The target is small ribosomal subunit protein uS17c from Pteridaceae.

Target sequence: MKPIIGVVLSNKMQKSVVVASYHFWEDTVHKKKLQRRTKLMAHDEKNECNIGDWVRLDPSRPLSRKKRWVVAEIVKKEKVYVRPDEAPSPNITQNSGIPSS

Starting binder sequence: GMLEEMDELMEKMLKYLDTPDDYAGFLYLYIEQEAKKILEKEDRRAFLREAEREAEKAREWYLRKAGGKGKRRRRARYARRFIRRMIRRLLRAQ

Co-folded model of the target and the binder:
């Protein structure tokens, strides 16, 4: 198996990340364009990956039933700061009507 | 800014994107991630259909024109133009 490139979708578990990878291909026999998005669980020993980071995954011996990949390199760090929307609609202004006290 | 970050990514990534399928998949995934930052979900759908068609063209171009040894520089130039073009369209769709 060869290394793959993907983007981190989730880092909620310690030392584990979920990574998206995407493939285009055309079945030359059926002349259909096919695409497949795959989610892979990978080991992140240093807990350094954040959602949106681009990573190289190397194949590994099974580390668990689902975890057969290791984060070998963070190729591009996503900036944590996304563009500042205003806070989502101010629905969070205390719906209980509690006055300032 | 964004173009410089894209260039850095290209330099690191292209050695692992050595088939038409992986190359096109990367291009689409990159644009999808940028679109998620900028467009609301309902506005994204039509744009991403366009991005998918363009990624399919990139796959075919790779297959016909850029698949040999020594073509990495051509693939890098095409990818930069692809991403620049798609980002411009994304910003207009905003």
């Amino acid at each position: 198996m060869k290394p793959i490139i993907g983007v981190v979708l989730s880092n909620k578990m310690q030392k584990s990340v979920v990574v998206a990878s995407y493939h285009f291909w055309e079945d030359t026999v059926h002349k259909k364009k096919l695409q497949r998005r795959t989610k892979l669980m990978a080991h992140d020993e240093k807990n350094e990956c954040n959602i949106g980071d681009w990573v190289r995954l190397d194949p590994s011996r099974p580390l668990s039933r689902k975890k057969r990949w290791v984060v070998a390199e963070i190729v591009k760090k996503e900036k944590v700061y996304v563009r500042p929307d205003e806070a989502p609609s101010p629905n969070i202004t205390q719906n209980s009507g509690i006055p300032s006290s | 800014g964004m173009l410089e970050e894209m260039d850095e990514l290209m330099e690191k990534m292209l050695k692992y994107l050595d088939t038409p399928d992986d190359y096109a998949g990367f291009l689409y995934l990159y644009i999808e991630q940028e679109a998620k930052k900028i467009l609301e979900k309902e506005d994204r759908r039509a744009f991403l259909r366009e991005a998918e068609r363009e990624a399919e063209k990139a796959r075919e171009w790779y297959l016909r024109k850029a698949g040999g040894k020594g073509k990495r520089r051509r693939r890098a130039r095409y990818a930069r133009r692809f991403i620049r073009r798609m980002i411009r369209r994304l910003l207009r769709a905003q």

All structures and binding effects described here are computed rather than measured, so however plausible they look, they remain predictions.

The first trial makes the substitution L9Y in the binder's first helix, and the design is predicted to bind better. The original leucine rests against the target's Trp54 and Lys76. Tyrosine keeps Lys76 and trades Trp54 for Val75, while the binder's Lys12 gains a salt bridge to the target's Glu73. A broad ring may suit this stretch of strand because it can lie across both a valine and the hydrocarbon stem of a lysine. The design with Tyr9 becomes the baseline.

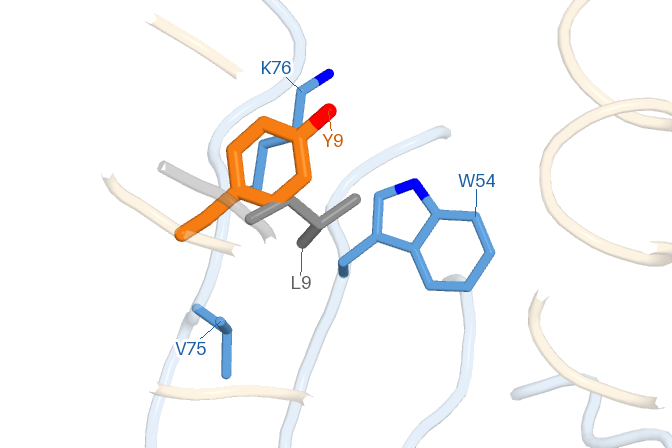
L9Y beside the target's Trp54, Val75 and Lys76, with the old side chain in gray, the new one in orange and target residues in blue. In every panel, a dashed line is a polar contact in that particular model; the discussion ignores those that don't recur across predictions.

Next comes Q33M, in the second helix, which leaves predicted affinity about where it was. Glutamine here touches the target's Val7, and methionine, similarly unbranched but nonpolar, reaches the target's Leu9 as well. Elsewhere, the binder's Glu52 loses its hydrogen bond to the target's Gln35. The extra hydrophobic contact brings no net benefit, and Gln33 stays.

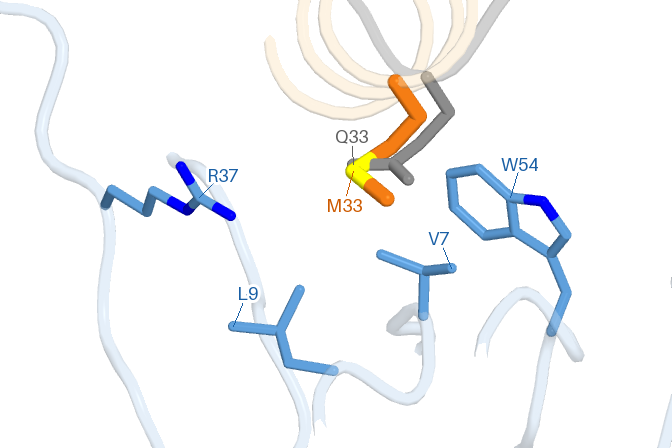
Q33M with the target's Val7, Leu9, Arg37 and Trp54.

With L29I, also in the second helix, the design ranks worse. Leucine spreads over a patch formed by the target's Val7, Ala20, Ser21, Tyr22 and Trp54, whereas isoleucine lets go of Val7 and Ser21. The binder's Arg59 also ends up near the like-charged Lys33 of the target. The two isomers are equally large, so shape is the likely problem: isoleucine branches right next to the backbone and may fit this patch less well. The baseline keeps Leu29.

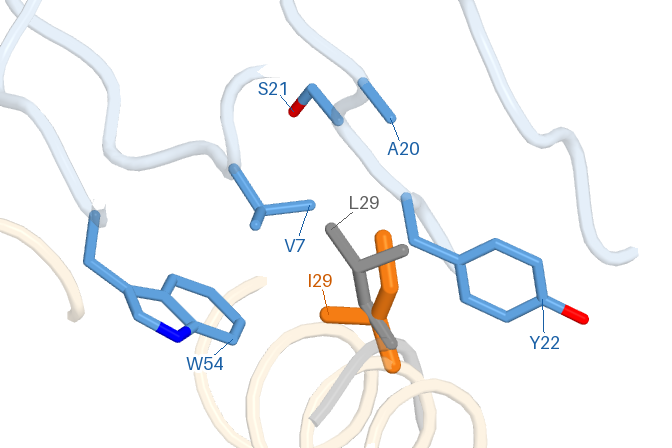
L29I among the target's Val7, Ala20, Ser21, Tyr22 and Trp54.

D21Y and F26Y are tried together in the second helix, and the predicted effect is negative. The binder's Asp21 lies against the target's Phe24 and Trp25 and makes a backbone-to-backbone hydrogen bond with Phe24. Tyr21 retains only the packing against Phe24, while position 26 meets the target's Trp54 with either ring.

The binder also shifts, drawing its Ala24, Tyr28 and Glu52 away from the target's Phe24. Loosening the hold on that aromatic residue could explain the result, though the blame cannot be assigned to one tyrosine. Neither is kept.

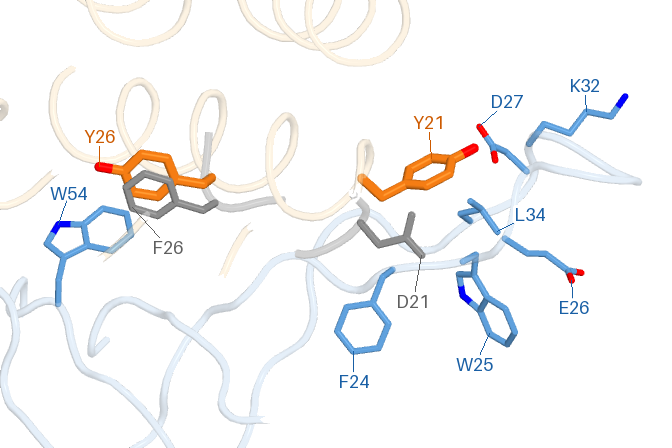
D21Y and F26Y with the target's Phe24, Trp25, Glu26, Asp27, Lys32, Leu34 and Trp54.

Pairing Y16E with D22F is expected to hurt a great deal. Tyr16, in the binder's first helix, covers the target's Pro3, Ile5 and Arg56 and forms a hydrogen bond with that arginine. Glutamate holds on to Ile5 alone. In the second helix, Asp22 gives up a salt bridge with the target's Lys2, and its replacement sits against the target's His23. Each substitution removes a well-matched polar interaction, so either or both could be responsible, and the baseline stands.

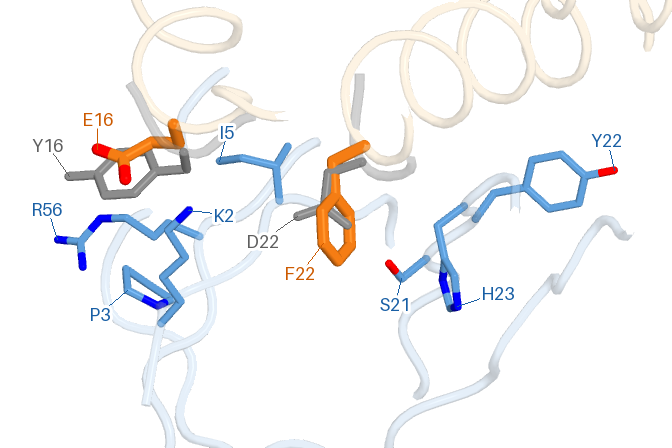
Y16E and D22F with the target's Lys2, Pro3, Ile5, Ser21, Tyr22, His23 and Arg56.

The combination of F26L and K37I, both in the second helix, ranks about level with the baseline. Leucine preserves the contact that the binder's Phe26 made with the target's Trp54 and adds one with Ile5. Isoleucine cannot replace Lys37's salt bridge to the target's Glu78, and only grazes that residue and Val80. The binder settles a little differently, with its Glu32 now hydrogen bonded to the target's Tyr22. Gains and losses may cancel, or each may be small. The pair is not carried forward.

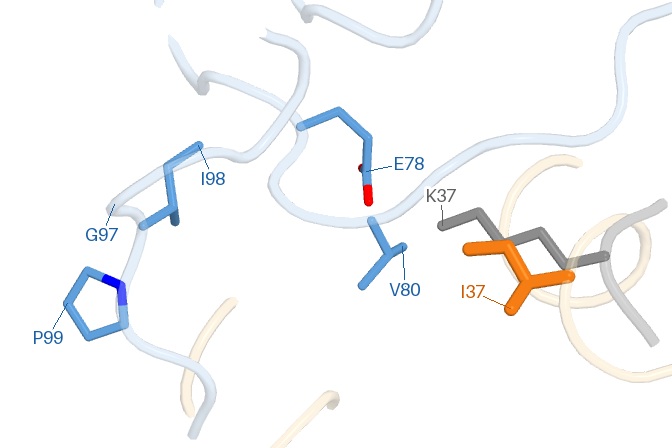
K37I with the target's Glu78, Val80, Gly97, Ile98 and Pro99.

K36Q makes no appreciable difference to predicted binding. Lys36, on the binder's second helix, sits near the target's Arg37, placing positive charge beside positive charge. Neutral glutamine removes that pairing but finds no lasting partner of its own. The repulsion apparently costs little, perhaps because flexible side chains can turn toward water, and the lysine remains.

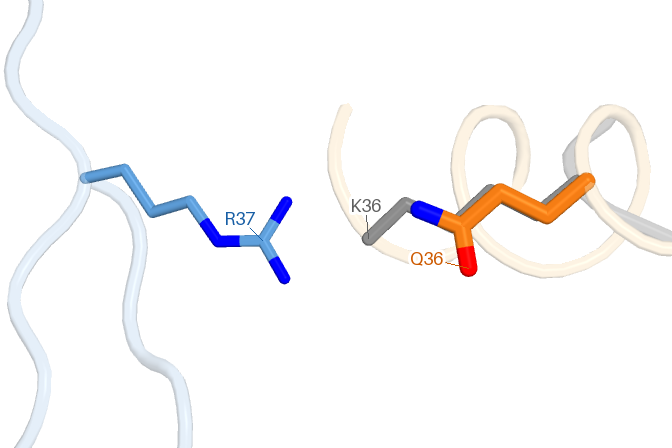
K36Q near the target's Arg37.

Returning to position 33 with Q33L gives a design that is predicted to bind worse. Leucine keeps glutamine's contact with the target's Val7 and adds Trp54, which looks attractive, but the binder's Arg59 again approaches the target's Lys33. The contacts do not clearly explain the loss. Since methionine is tolerated, nonpolar character alone is unlikely to be at fault, and leucine's branched shape may be. Gln33 is retained.

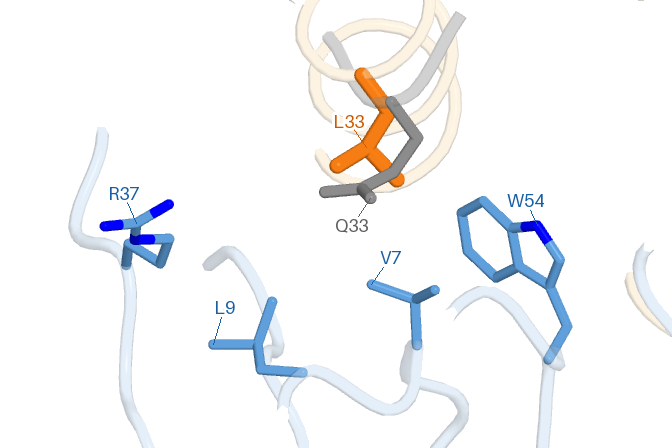
Q33L with the target's Val7, Leu9, Arg37 and Trp54.

When M13G and Y30D are made together, predicted affinity is far lower. In the baseline, Met13 reaches from the first helix to the target's Trp54, Val75 and Lys76, and Tyr30 meets the same tryptophan from the second helix. Glycine has no side chain to fill that space and is left just brushing Val75. Aspartate still touches Trp54, but offers a small charged group where there was an aromatic ring.

The binder moves, and the salt bridge from its Lys12 to the target's Glu73 breaks. Stripping hydrophobic cover from Trp54 is a plausible cause, and glycine may also weaken the helix, but this trial cannot separate the two substitutions. Both are discarded.

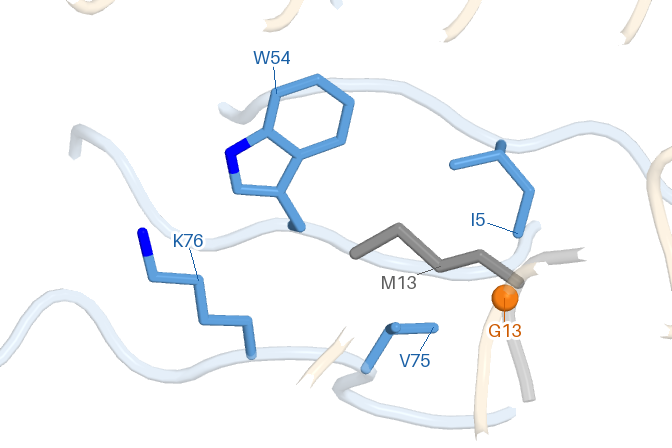
M13G with the target's Ile5, Trp54, Val75 and Lys76.

D21A in the second helix and E52S in the third are tested as a pair, and the predicted effect is positive. Alanine gives up Asp21's packing against the target's Phe24 and Trp25 but preserves the backbone hydrogen bond to Phe24. Serine likewise sheds Glu52's packing against the target's Phe24 and Gln35 while still hydrogen bonding to Gln35.

The binder repositions, so that its Glu32 touches and hydrogen bonds to the target's Tyr22, and its Leu29 trades the target's Ser21 for Gly6. Smaller, uncharged side chains may sit more comfortably around Phe24 while keeping the useful hydrogen bonds, although neither substitution can be credited alone. Both join Tyr9 in the new baseline.

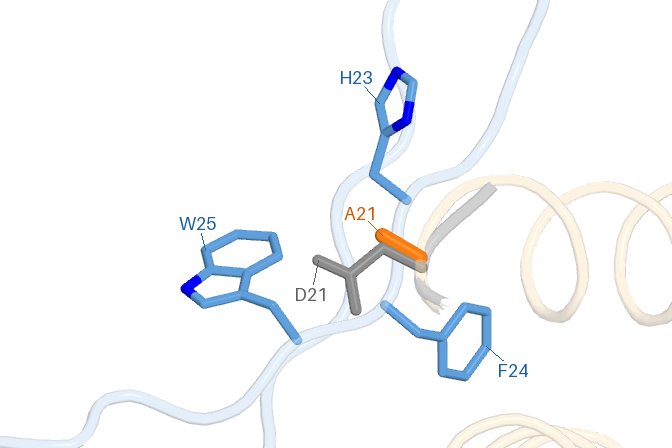
D21A beside the target's His23, Phe24 and Trp25.

Y16D combined with A21V ranks far worse. Aspartate forms a salt bridge with the target's Arg56 and still touches Pro3, but loses tyrosine's contact with Ile5. Valine keeps alanine's backbone hydrogen bond and adds packing against the target's His23, Phe24 and Trp25. The binder's Glu60 also comes near the target's Glu26, another negative charge.

Both trials that replace Tyr16 with an acid show large predicted losses, which suggests that a charge is no substitute for the ring. Each includes a second substitution, however, so that remains an inference. Tyr16 and Ala21 stay.

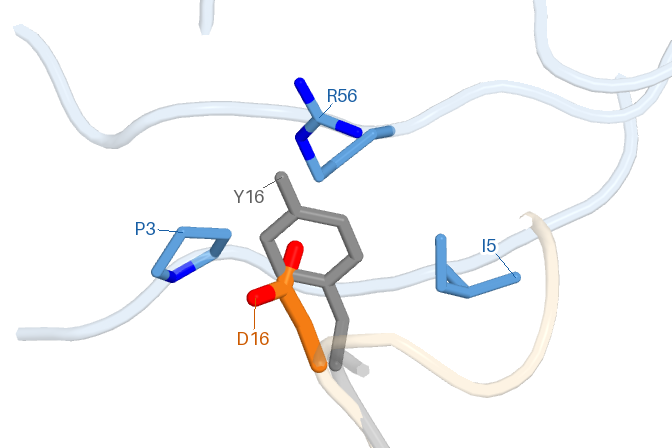
Y16D with the target's Pro3, Ile5 and Arg56.

The predicted effect of E32D is essentially neutral. From the second helix, Glu32 lies against the target's Tyr22 and hydrogen bonds to it, while aspartate, a carbon shorter, hardly reaches the ring. That hydrogen bond seems dispensable, so it probably does not by itself explain the earlier gain from D21A and E52S. The baseline keeps glutamate.

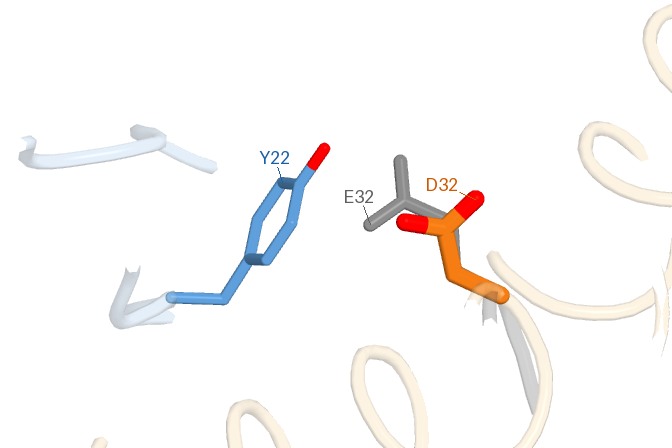
E32D next to the target's Tyr22.

Q33R is expected to hurt substantially. Like glutamine, arginine touches the target's Val7, and it extends to Val82 as well, while the binder's Leu29 loses contact with the target's Gly6. These modest changes do not account for so large a drop. One possibility is that a bulky, charged group is poorly accommodated among the valines. Together with the methionine and leucine results, this suggests that position 33 prefers a neutral side chain that is slender near its base, and glutamine stays.

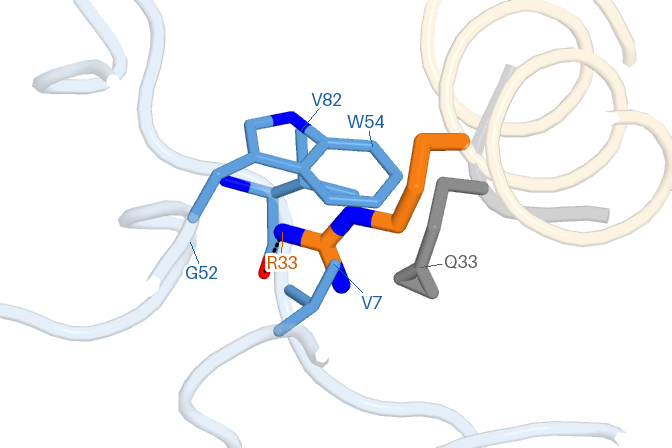
Q33R with the target's Val7, Gly52, Trp54 and Val82.

After R59I, in the third helix, predicted affinity is much lower. The baseline's Arg59 does double duty, lying along the target's Phe24 and Trp25 and forming a salt bridge with Glu26. Arginine is well suited to this, since its long stem and flat, charged tip pair favorably with aromatic rings as well as acids.

Isoleucine makes no persistent contact with the target. The binder shifts, losing both the backbone hydrogen bond from its Ala21 to the target's Phe24 and the distant salt bridge from its Glu5 to the target's Lys79. Arg59 therefore appears to help position the whole binder, and it is kept.

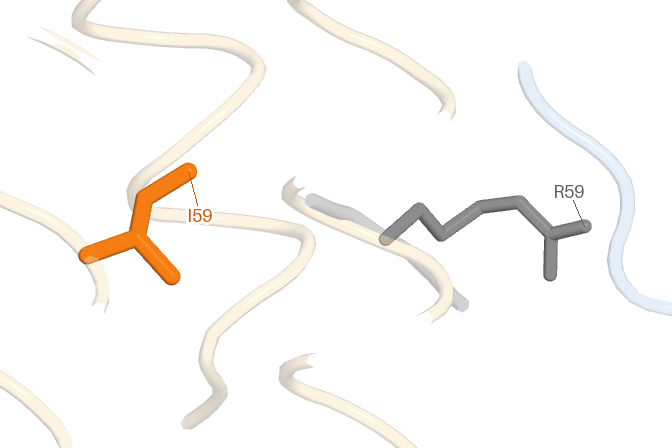
R59I, with the old binder laid onto the new pose and no target residue close enough to be drawn.

With L29Q, the design is predicted to bind better. Glutamine maintains leucine's contacts with the target's Val7, Tyr22 and Trp54, gives up Gly6, and adds a hydrogen bond to the backbone of the target's Ala20. Along the same helix, the binder's Tyr28, Lys36 and Lys37 gain packing against the target's Gln35, Val82 and Glu78, respectively.

The patch looks hydrophobic, but it also offers a polar backbone group. Glutamine can apparently satisfy both, reaching across to Val7 as isoleucine did not and bonding through its amide as neither isomer could. Gln29 enters the baseline.

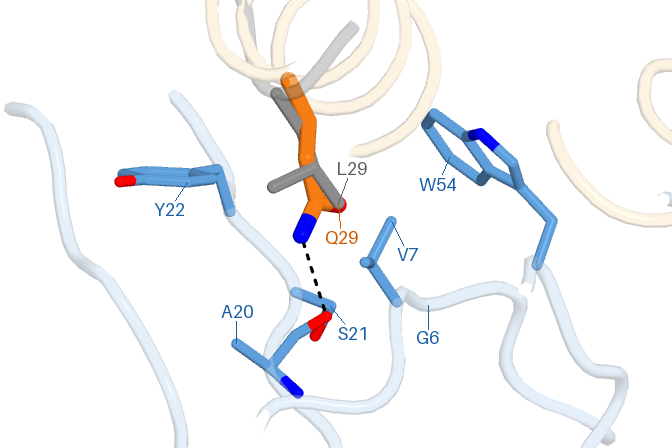
L29Q among the target's Gly6, Val7, Ala20, Ser21, Tyr22 and Trp54.

M13L, in the first helix, ranks about the same as the baseline. Methionine now touches the target's Ile5, Trp54 and Val75, and leucine keeps Ile5 and Val75 while losing Trp54. A hydrophobic side chain of similar size seems sufficient here, even without reaching the tryptophan. With nothing gained, Met13 stays.

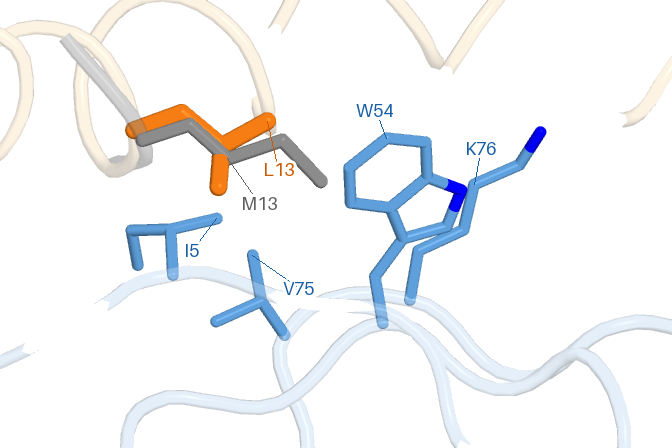
M13L with the target's Ile5, Trp54, Val75 and Lys76.

The best design overall carries L9Y, D21A, L29Q and E52S. It ranks far better than the starting binder, and its interface is predicted with confidence.

Final binder sequence: GMLEEMDEYMEKMLKYLDTPADYAGFLYQYIEQEAKKILEKEDRRAFLREASREAEKAREWYLRKAGGKGKRRRRARYARRFIRRMIRRLLRAQ

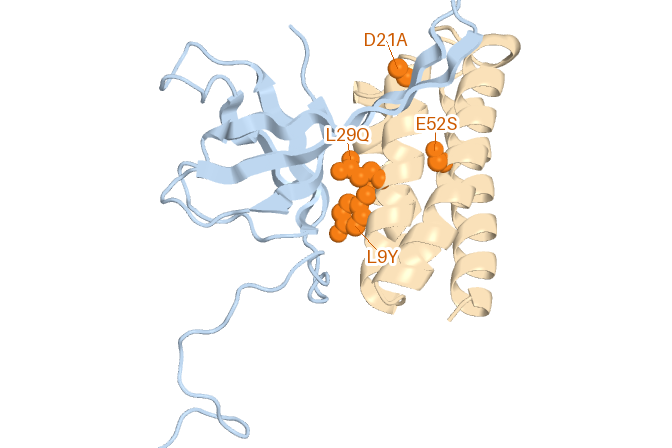
The whole final complex, with the target in pale blue, the binder in pale orange and the side chains that differ from the start as orange spheres.

The predictions favor a binder that covers two neighboring areas of this target. The first is the strand surface around the target's Ile5, Val7, Trp54 and Val75. Here the binder does best with tyrosine at position 9, a medium-sized hydrophobic residue at 13, and a glutamine at 29 that can both pack and hydrogen bond to the target's backbone. Position 33 takes glutamine or methionine. Tyr16 and Tyr30 look worth preserving, as does Asp22 opposite the target's Lys2, though all were changed only in pairs.

The second area centers on the target's Phe24, Trp25 and Glu26. It calls for arginine at binder position 59 and, judging from their joint effect, small residues at 21 and 52 that maintain the hydrogen bonds to the target's Phe24 backbone and Gln35. Binder positions 32 and 36 appear more forgiving.

The predictions argue against isoleucine at binder positions 29 or 59 and leucine or arginine at 33. Less directly, they discourage acids at 16, bulkier residues at 21, and removing the hydrophobic cover that 13 and 30 provide around the target's Trp54. Extra nonpolar contact is not reliably rewarded, and the side chains that fare best match both the shape of the surface and the polar groups within it.